Q: The target is a SnoaL-like domain-containing protein from Dietzia.

Its sequence is: MKFEMPGNCGNSPRMQTVAEFARAWGEADSEFFGEWFSGEPEWAVLPGEASTSDVMNNLRGDIEELQILDVVTHGKFGSVDGTARTKSGDRLHFAHFLVFTSAAKSGKIASIRSYLVGA

The starting minibinder is: DDEEEDALRFFLQQMRRILKRLLKRGKGSKKFRKALKRAIRTFFEEMDEDDDDVDAFLDAVFAA

The predicted pose of the binder on its target:
């Protein structure tokens, strides 16, 4: 998967983790999620169905190119958005809104809200 | 003199950009806008932020 992000997205450990969330989501990198989930996190994918049975089903293995547009963090909250192109050539815009267990840089991901919109 | 206030301002500016891109991709759907506004309000309420400031921000971003 080709992965691109703005040079300013790595300004803090929390911003780095939020950017890596987007990469891991697009590459279906289950090792990232084994490291950063706080036990049983909630993960909702919107618009559409309500979430939460097996959150690993939300990972994407079909992304060929992923470009981050913005990464933002404040306290225990983070968000990242960008564009993705699938192997079939479809384009989508994504946004993830994350809540961590604490504001400390060692905090784990407690919940995720993902918005996927077709181009 | 308030580094936290400056950080919050920057966070809201970036959140505005993220939300506006989502709204543009929602193609003007009022149902999508209403659902997203509610979800983002819930997200901000978990931040323990001032409700009036959050409501003003959301009204500005989600204005028709």
């Amino acid at each position: 998967m080709k992965f691109e992000m703005p040079g300013n997205c790595g300004n803090s450990p929390r911003m780095q983790t939020v950017a890596e969330f987007a990469r891991a989501w697009g590459e279906a990198d289950s090792e990232f999620f084994g490291e950063w989930f706080s036990g049983e996190p909630e993960w909702a994918v919107l618009p559409g169905e309500a979430s939460t049975s097996d959150v690993m089903n939300n990972l994407r293995g079909d992304i060929e190119e992923l470009q981050i547009l913005d990464v933002v963090t404040h306290g225990k909250f983070g968000s990242v958005d960008g564009t993705a192109r699938t192997k079939s050539g479809d384009r989508l815009h994504f946004a993830h809104f994350l809540v961590f267990t604490s504001a400390a840089k060692s905090g784990k991901i407690a919940s995720i809200r993902s918005y996927l919109v077709g181009a | 003199d308030d580094e936290e206030e400056d950080a919050l301002r920057f966070f809201l500016q970036q959140m505005r950009r993220i939300l506006k891109r989502l709204l543009k991709r929602g193609k003007g759907s009022k149902k999508f806008r209403k659902a997203l506004k509610r979800a983002i309000r819930t997200f901000f309420e978990e931040m323990d932020e001032d409700d009036d400031d959050v409501d003003a921000f959301l009204d500005a971003v989600f204005a028709a």

A: All structures here are predicted, and every judgment about binding is computed from their interfaces rather than measured.

Q: The first variant is I18→Y/R25→T/E46→W/M47→Y. On the binder's first helix, I18 touches target D70, S79, D81 and F97, and R25 touches H93 and V117. In a binder loop, E46 pairs with target R113, M47 meets H74, and both touch F77. What happens?

A: It ranks far worse than the start, and the binder cannot be placed reliably. Three new aromatic side chains may crowd the interface, but their effects cannot be separated.

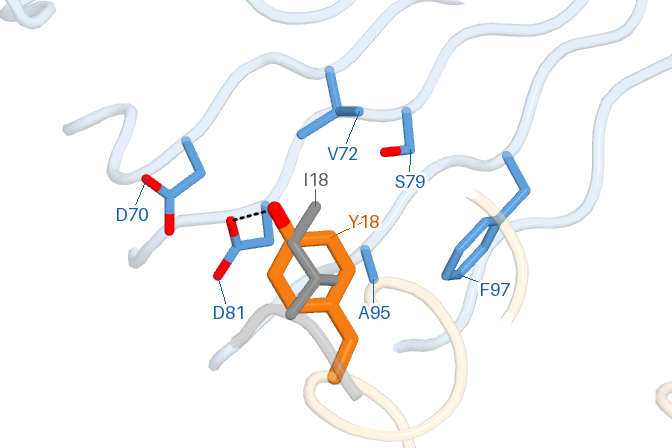
Binder I18→Y is shown with the old side chain in gray, the new one in orange, and target residues including D70, D81 and F97 in blue. Here and below, any dashes link polar atoms that lie close in one sampled model; the text counts only contacts that most of the models share.

Q: What about R21→H alone? This first-helix arginine forms salt bridges with target D70 and D81 and lies against L69 and H93.

A: Predicted binding is reduced. Histidine keeps the H93 contact and hydrogen-bonds to D81, but both salt bridges disappear. A shorter, mostly neutral side chain probably suits this acidic patch less well.

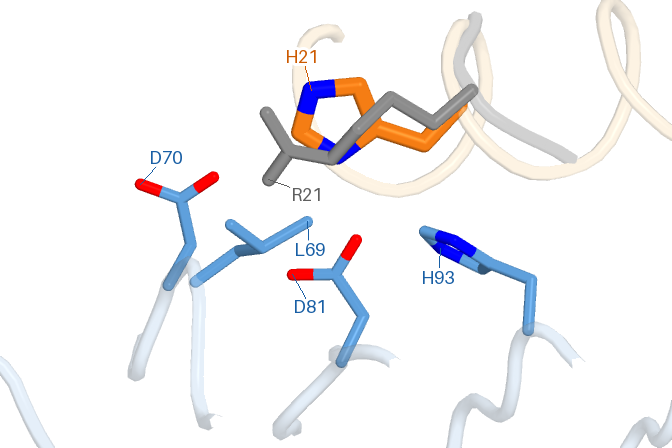
Binder R21→H is shown beside target L69, D70, D81 and H93.

Q: How does R21→I/L22→N/R25→L/E46→D fare? Binder R21 and E46 make salt bridges, R25 meets target H93 and V117, and first-helix L22 rests against A95, F97 and Y115.

A: It ranks much lower, with no dependable binding position. Removing a charge from the acidic patch while putting polar asparagine on a hydrophobic surface plausibly mismatches both regions.

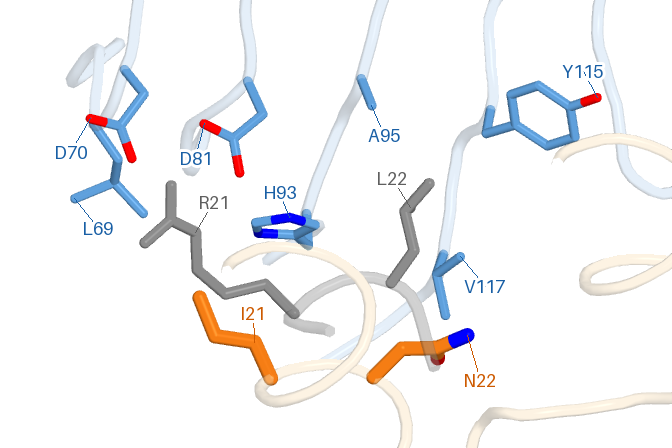
Binder L22→N and R21→I are overlaid on the earlier design's pose, near target D70, D81, A95 and Y115.

Q: And F11→S/L19→K/L22→F/F43→A? Binder F11 covers target V72, T73 and H74. Binder L19 and L22 touch target F97, as does F43 on the second helix, which also meets F77 and V99.

A: This is expected to reduce affinity sharply, and the complex becomes uncertain. Losing two aromatic anchors and placing a charge by target F97 are both plausible causes.

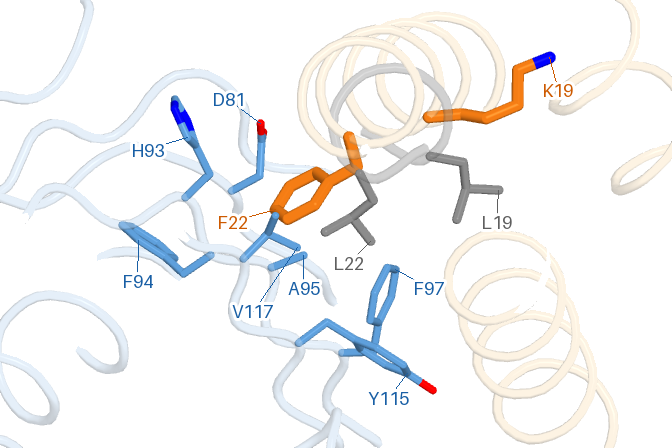
Binder L22→F and L19→K appear with target A95, F97 and Y115.

Q: What does T42→A do? This second-helix threonine only grazes target R113.

A: Predicted binding is essentially unchanged, so the start remains the best design so far. Alanine makes no consistent target contact, suggesting that the threonine contributes little.

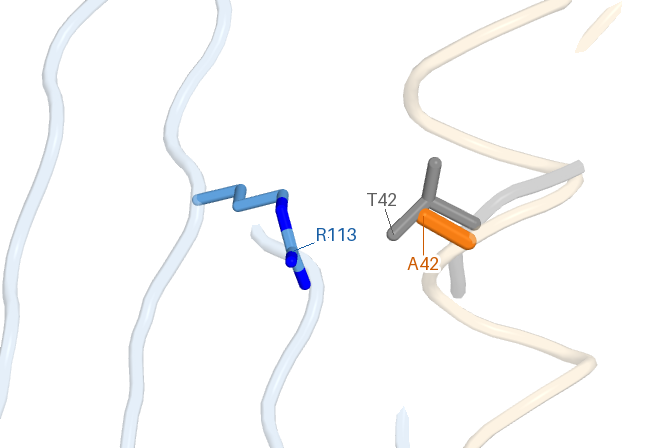
Binder T42→A is shown with target R113.

Q: What about L19→F/L22→F/I40→N/F43→L? All four original residues, spread over the binder's first two helices, touch target F97.

A: The variant ranks far lower and has no convincing placement. Larger rings on one helix, with a polar residue and a smaller one on the other, may spoil the hydrophobic fit around F97.

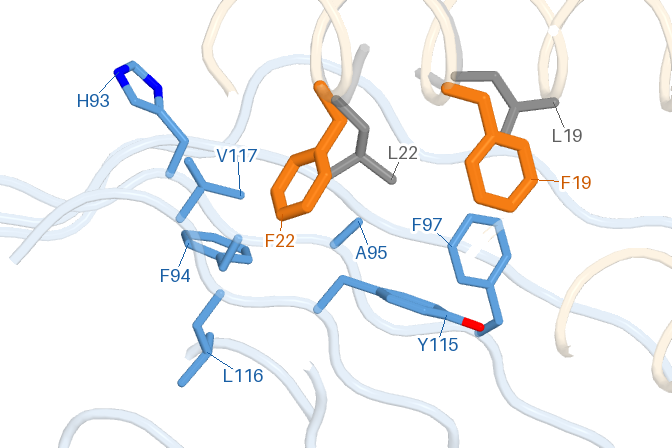
Binder L22→F and L19→F appear near target A95, F97 and Y115.

Q: Consider F11→R/R21→I/L22→F/E46→K. Binder F11 and L22 supply hydrophobic contacts, while R21 pairs with the target's aspartates and E46 with its R113. How does it compare?

A: Predicted binding falls steeply, and no reliable arrangement emerges. The mutations remove charges complementary to the target and replace an aromatic contact with a charged group, any of which could contribute.

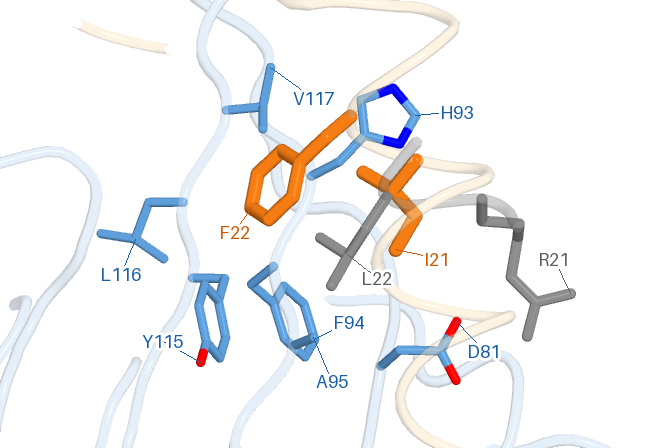
Binder L22→F and R21→I are shown with target D81, H93 and Y115.

Q: What happens with I40→M? This second-helix isoleucine touches target F97.

A: It ranks better and becomes the best design so far. Methionine touches the same F97, so the contacts alone do not explain the gain. Its longer, flexible side chain may settle against the ring more comfortably than branched isoleucine.

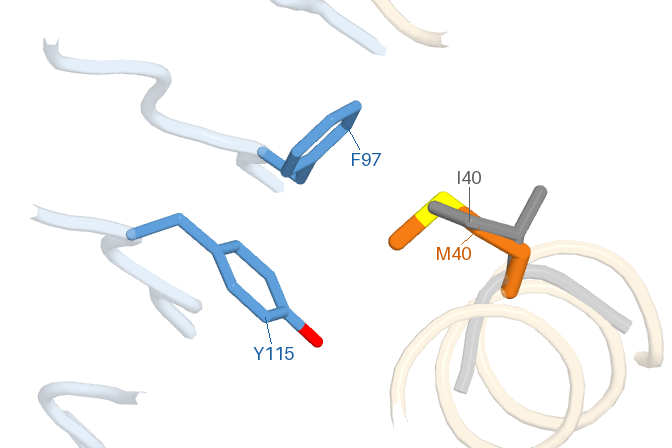
Binder I40→M appears beside target F97 and Y115.

Q: With M40 carried forward, what about I18→K? The isoleucine sits among target D70, S79, D81 and F97.

A: It is predicted to diminish binding. Lysine forms salt bridges with D70 and D81 but gives up F97, and binder R17 loses its own bridge to D70. The new charge may compete with the binder's arginines while sacrificing hydrophobic contact, so adding salt bridges need not help.

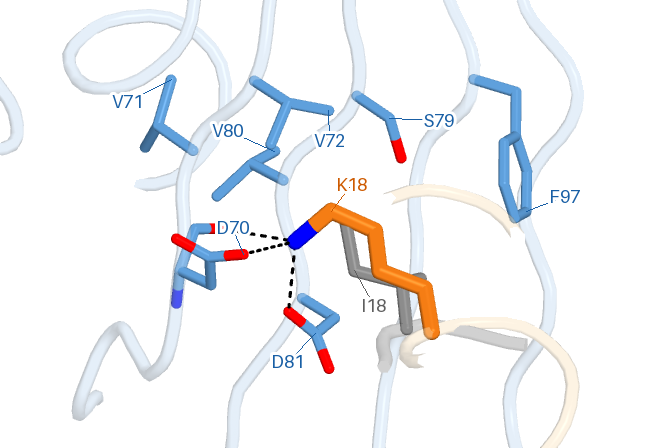
Binder I18→K is shown among target D70, S79, D81 and F97.

Q: And L19→F/R21→Y/F32→V/L36→F? Binder L19 meets target F97 and R21 the aspartates. On the second helix, F32 touches target P47, Y115 and V117, and L36 touches Y115.

A: It ranks far below the best design so far, with its position on the target unresolved. Losing the arginine is a likely contributor, given R21→H, though the reshaped hydrophobic face may also matter.

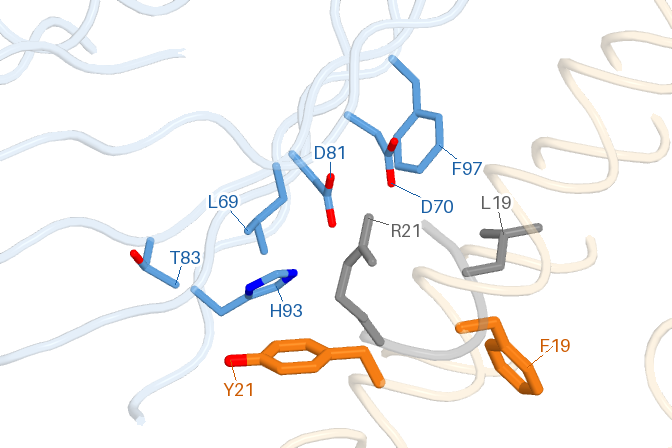
Binder R21→Y and L19→F are overlaid on the earlier design's pose, near target D70, D81, H93 and F97.

Q: How about F10→E/A35→K/E46→D/D51→K? Of these binder residues, only E46 has steady target contacts, now pairing with K76 and touching F77.

A: Predicted binding is improved, and all four mutations are kept. Binder E10 and K51 make no steady target contact, K35 skims target Y115, and D46 only brushes K76 and F77. Elsewhere, binder T42 now rests against target R113, and binder E49 hydrogen-bonds to target H74. The benefit may be indirect, and no single mutation can be credited.

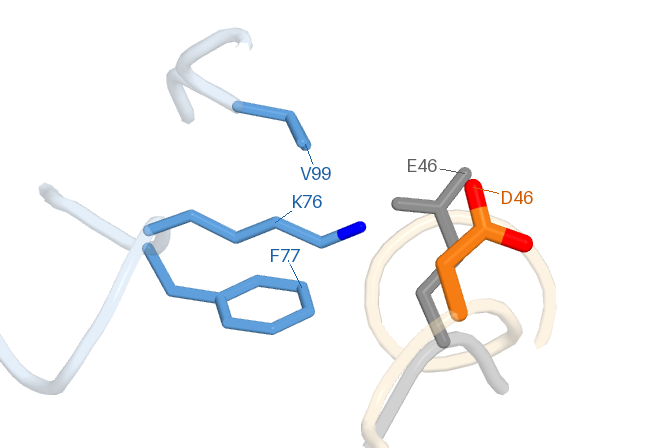
Binder E46→D appears with target K76, F77 and V99.

Q: What of F11→L/R17→K/F43→W/D46→Y? Binder F11 now spans target V72, T73, H74 and F77, and R17 pairs with D70. Binder F43 meets target F77, F97, L98 and V99, while D46 makes only glancing contact.

A: It ranks much worse. Leucine retains only H74, and lysine loses the salt bridge. Tryptophan hydrogen-bonds to the target's L98 backbone and tyrosine touches F77, but these apparently cannot offset the losses along the first helix and elsewhere.

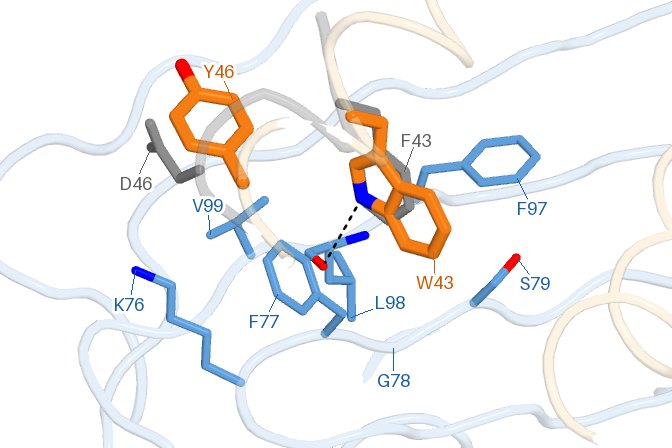
Binder F43→W and D46→Y are shown near target F77, F97 and L98.

Q: Does K31→Y matter? This second-helix lysine has no consistent target contact.

A: It ranks about the same and is not kept. Tyrosine finds no steady partner either, which probably explains the lack of effect.

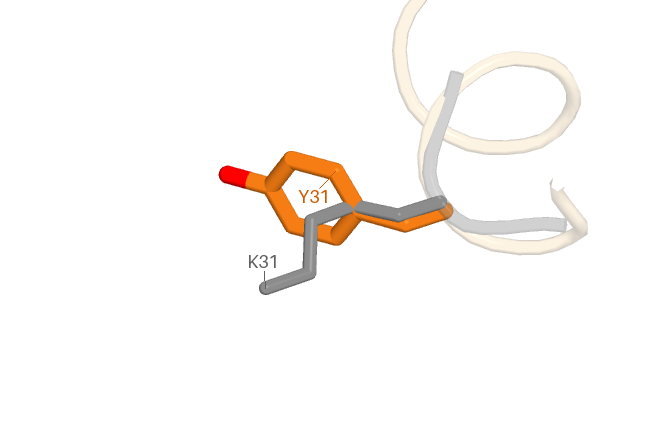
Binder K31→Y is shown with no target residue near enough to draw.

Q: What about Q14→R/R25→E/F32→K/M40→V? Binder Q14 touches target V72, R25 meets H93 and V117, F32 covers P47, Y115 and V117, and M40 touches F97.

A: This is expected to reduce affinity, despite new salt bridges from binder R14 to target D70 and binder K31 to target E49. Glutamate and valine keep their predecessors' partners. Binder K32 gains a backbone hydrogen bond to target Y115 but nestles only against P47. Less hydrophobic coverage from positions 32 and 40 may outweigh the polar gains.

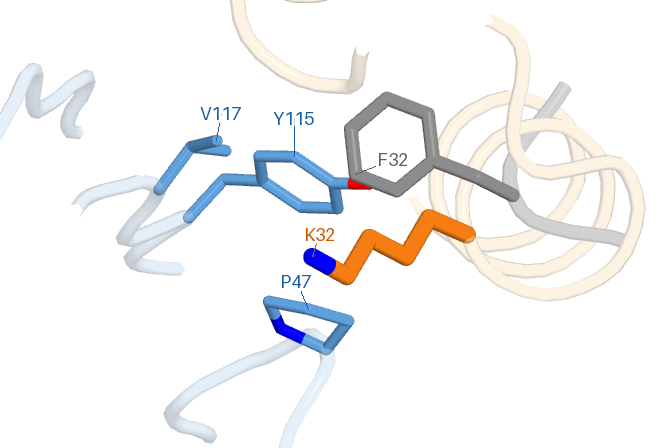
Binder F32→K appears beside target P47, Y115 and V117.

Q: And L8→Y/R21→V/M40→F/M47→F? Binder L8 touches target H74, R21 bridges the aspartates, M40 meets F97 and M47 meets F77.

A: Predicted binding is greatly reduced, leaving no trustworthy view of the contacts. Valine cannot replace the arginine's salt bridges, and three added rings may be hard to accommodate.

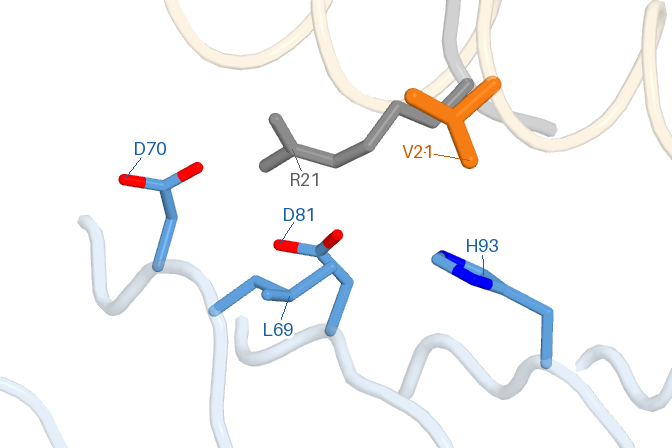
Binder R21→V is shown with target L69, D70, D81 and H93.

Q: How does A7→F/R25→Q/K35→Q/F43→W compare? Binder A7 and K35 lightly brush target H74 and Y115, respectively. Binder R25 lies along target H93 and V117, and F43 sits by F77 and F97.

A: It ranks about level, so the best design so far stands. Positions 7 and 35 stay marginal, Q25 keeps the arginine's partners, and W43 again hydrogen-bonds to the target's L98 backbone. Tryptophan seems tolerable here, suggesting that the earlier W43 variant suffers mainly from its other mutations.

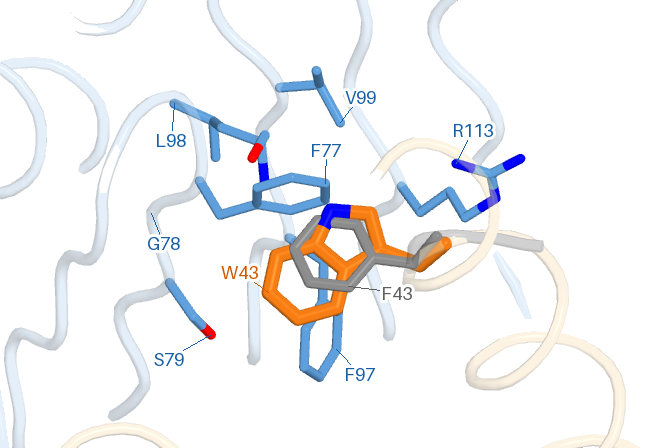
Binder F43→W appears among target F77, G78, F97 and L98.

Q: What happens with G26→A/R38→A/M40→V/F43→Y? Binder G26 and R38 lack steady target contacts, while M40 and F43 both meet target F97.

A: It ranks lower. Tyrosine keeps the phenylalanine's contacts and adds hydrogen bonds to target S79 and the backbone of G78 and L98. The alanines contribute little contact, and valine loses F97. Both V40 variants rank worse, hinting that valine is too short, although neither isolates it.

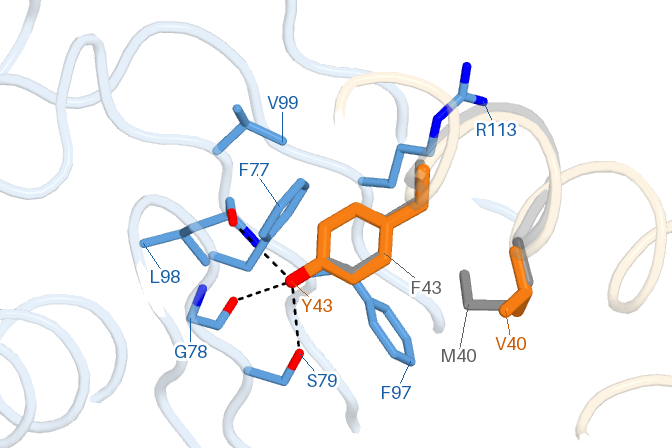
Binder F43→Y and M40→V are shown near target G78, S79, F97 and L98.

Q: What about M15→L/K20→Q/R25→E/T42→A? On the binder's first helix, M15 touches target V72, S79 and F97, K20 has no steady partner, and R25 meets H93 and V117. Binder T42 rests against target R113.

A: This is predicted to boost binding, and all four are carried forward. Leucine touches just F97, Q20 stays off the interface, E25 keeps the arginine's partners, and A42 only grazes R113. Binder K35 gains a salt bridge to target E49, while binder E49 loses target H74. The new bridge or a neater leucine fit could explain the gain, but neither is isolated.

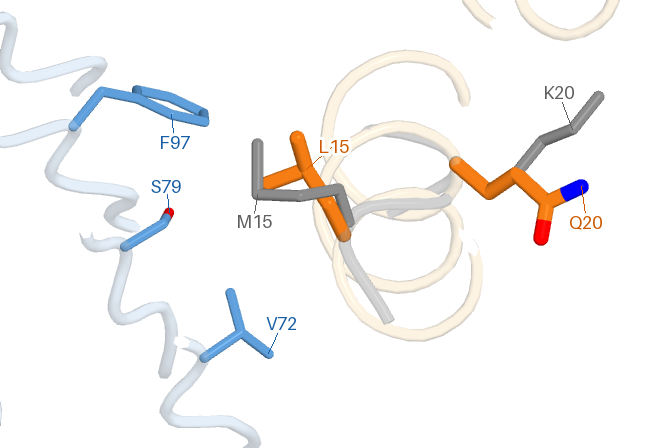
Binder M15→L and K20→Q appear with target V72, S79 and F97.

Q: And L8→V/L19→Q/F32→A/K35→I? Binder L8 touches target H74, L19 meets F97, F32 covers P47, Y115 and V117, and K35 pairs with target E49.

A: It ranks far worse, and the binder has no well-defined placement. Thinning several hydrophobic contacts while removing a salt bridge probably takes away too much support.

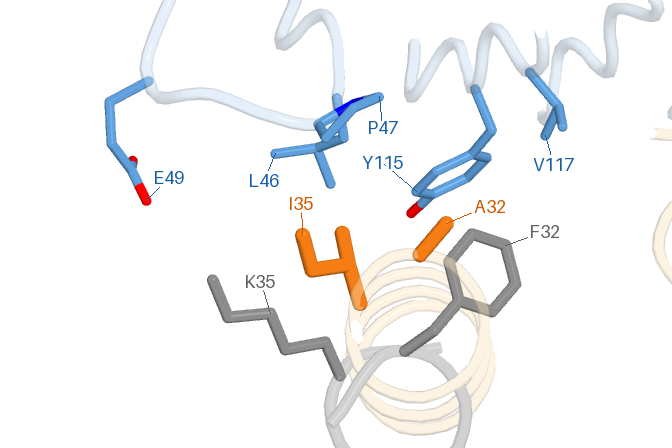
Binder K35→I and F32→A are shown near target P47, E49, Y115 and V117.

Q: Which design ranks highest overall?

A: It is the one carrying F10→E/M15→L/K20→Q/R25→E/A35→K/I40→M/T42→A/E46→D/D51→K, which ranks far better than the start and has a confidently predicted interface.

Its sequence is: DDEEEDALREFLQQLRRILQRLLKEGKGSKKFRKKLKRAMRAFFEDMDEDKDDVDAFLDAVFAA

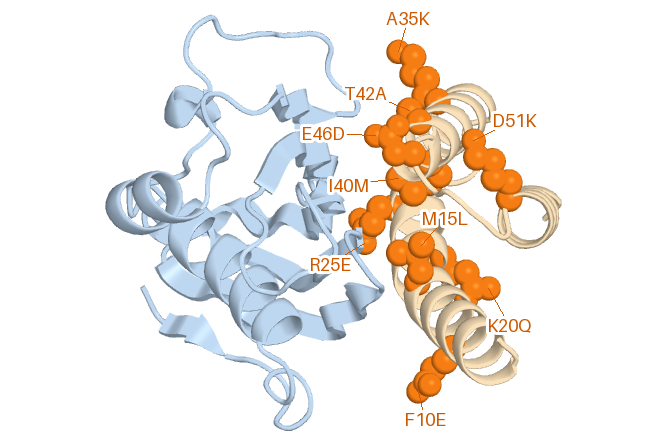
The final complex shows the target in pale blue and the binder in pale orange, with side chains that differ from the start as orange spheres.

Q: What does this target want from a binder?

A: The predictions favor two helices laying a hydrophobic face across the target's strands. Binder L15, I18, L19, L22, M40 and F43 surround target F97, with methionine preferred over isoleucine at 40. On either side, binder F11 covers target V72 to H74, and binder F32 and L36 meet target Y115. Aromatic side chains appear to suit 11, 32 and 43, though that evidence comes from combined mutations.

They also favor arginine at binder 21 against target D70 and D81, supported by binder R17, and the top design pairs binder K35 with target E49. Binder positions 25, 31 and 42 look more permissive. The predictions argue against replacing R21, putting charged or polar residues around target F97, adding several bulky rings at once, or trading hydrophobic coverage for extra hydrogen bonds and salt bridges.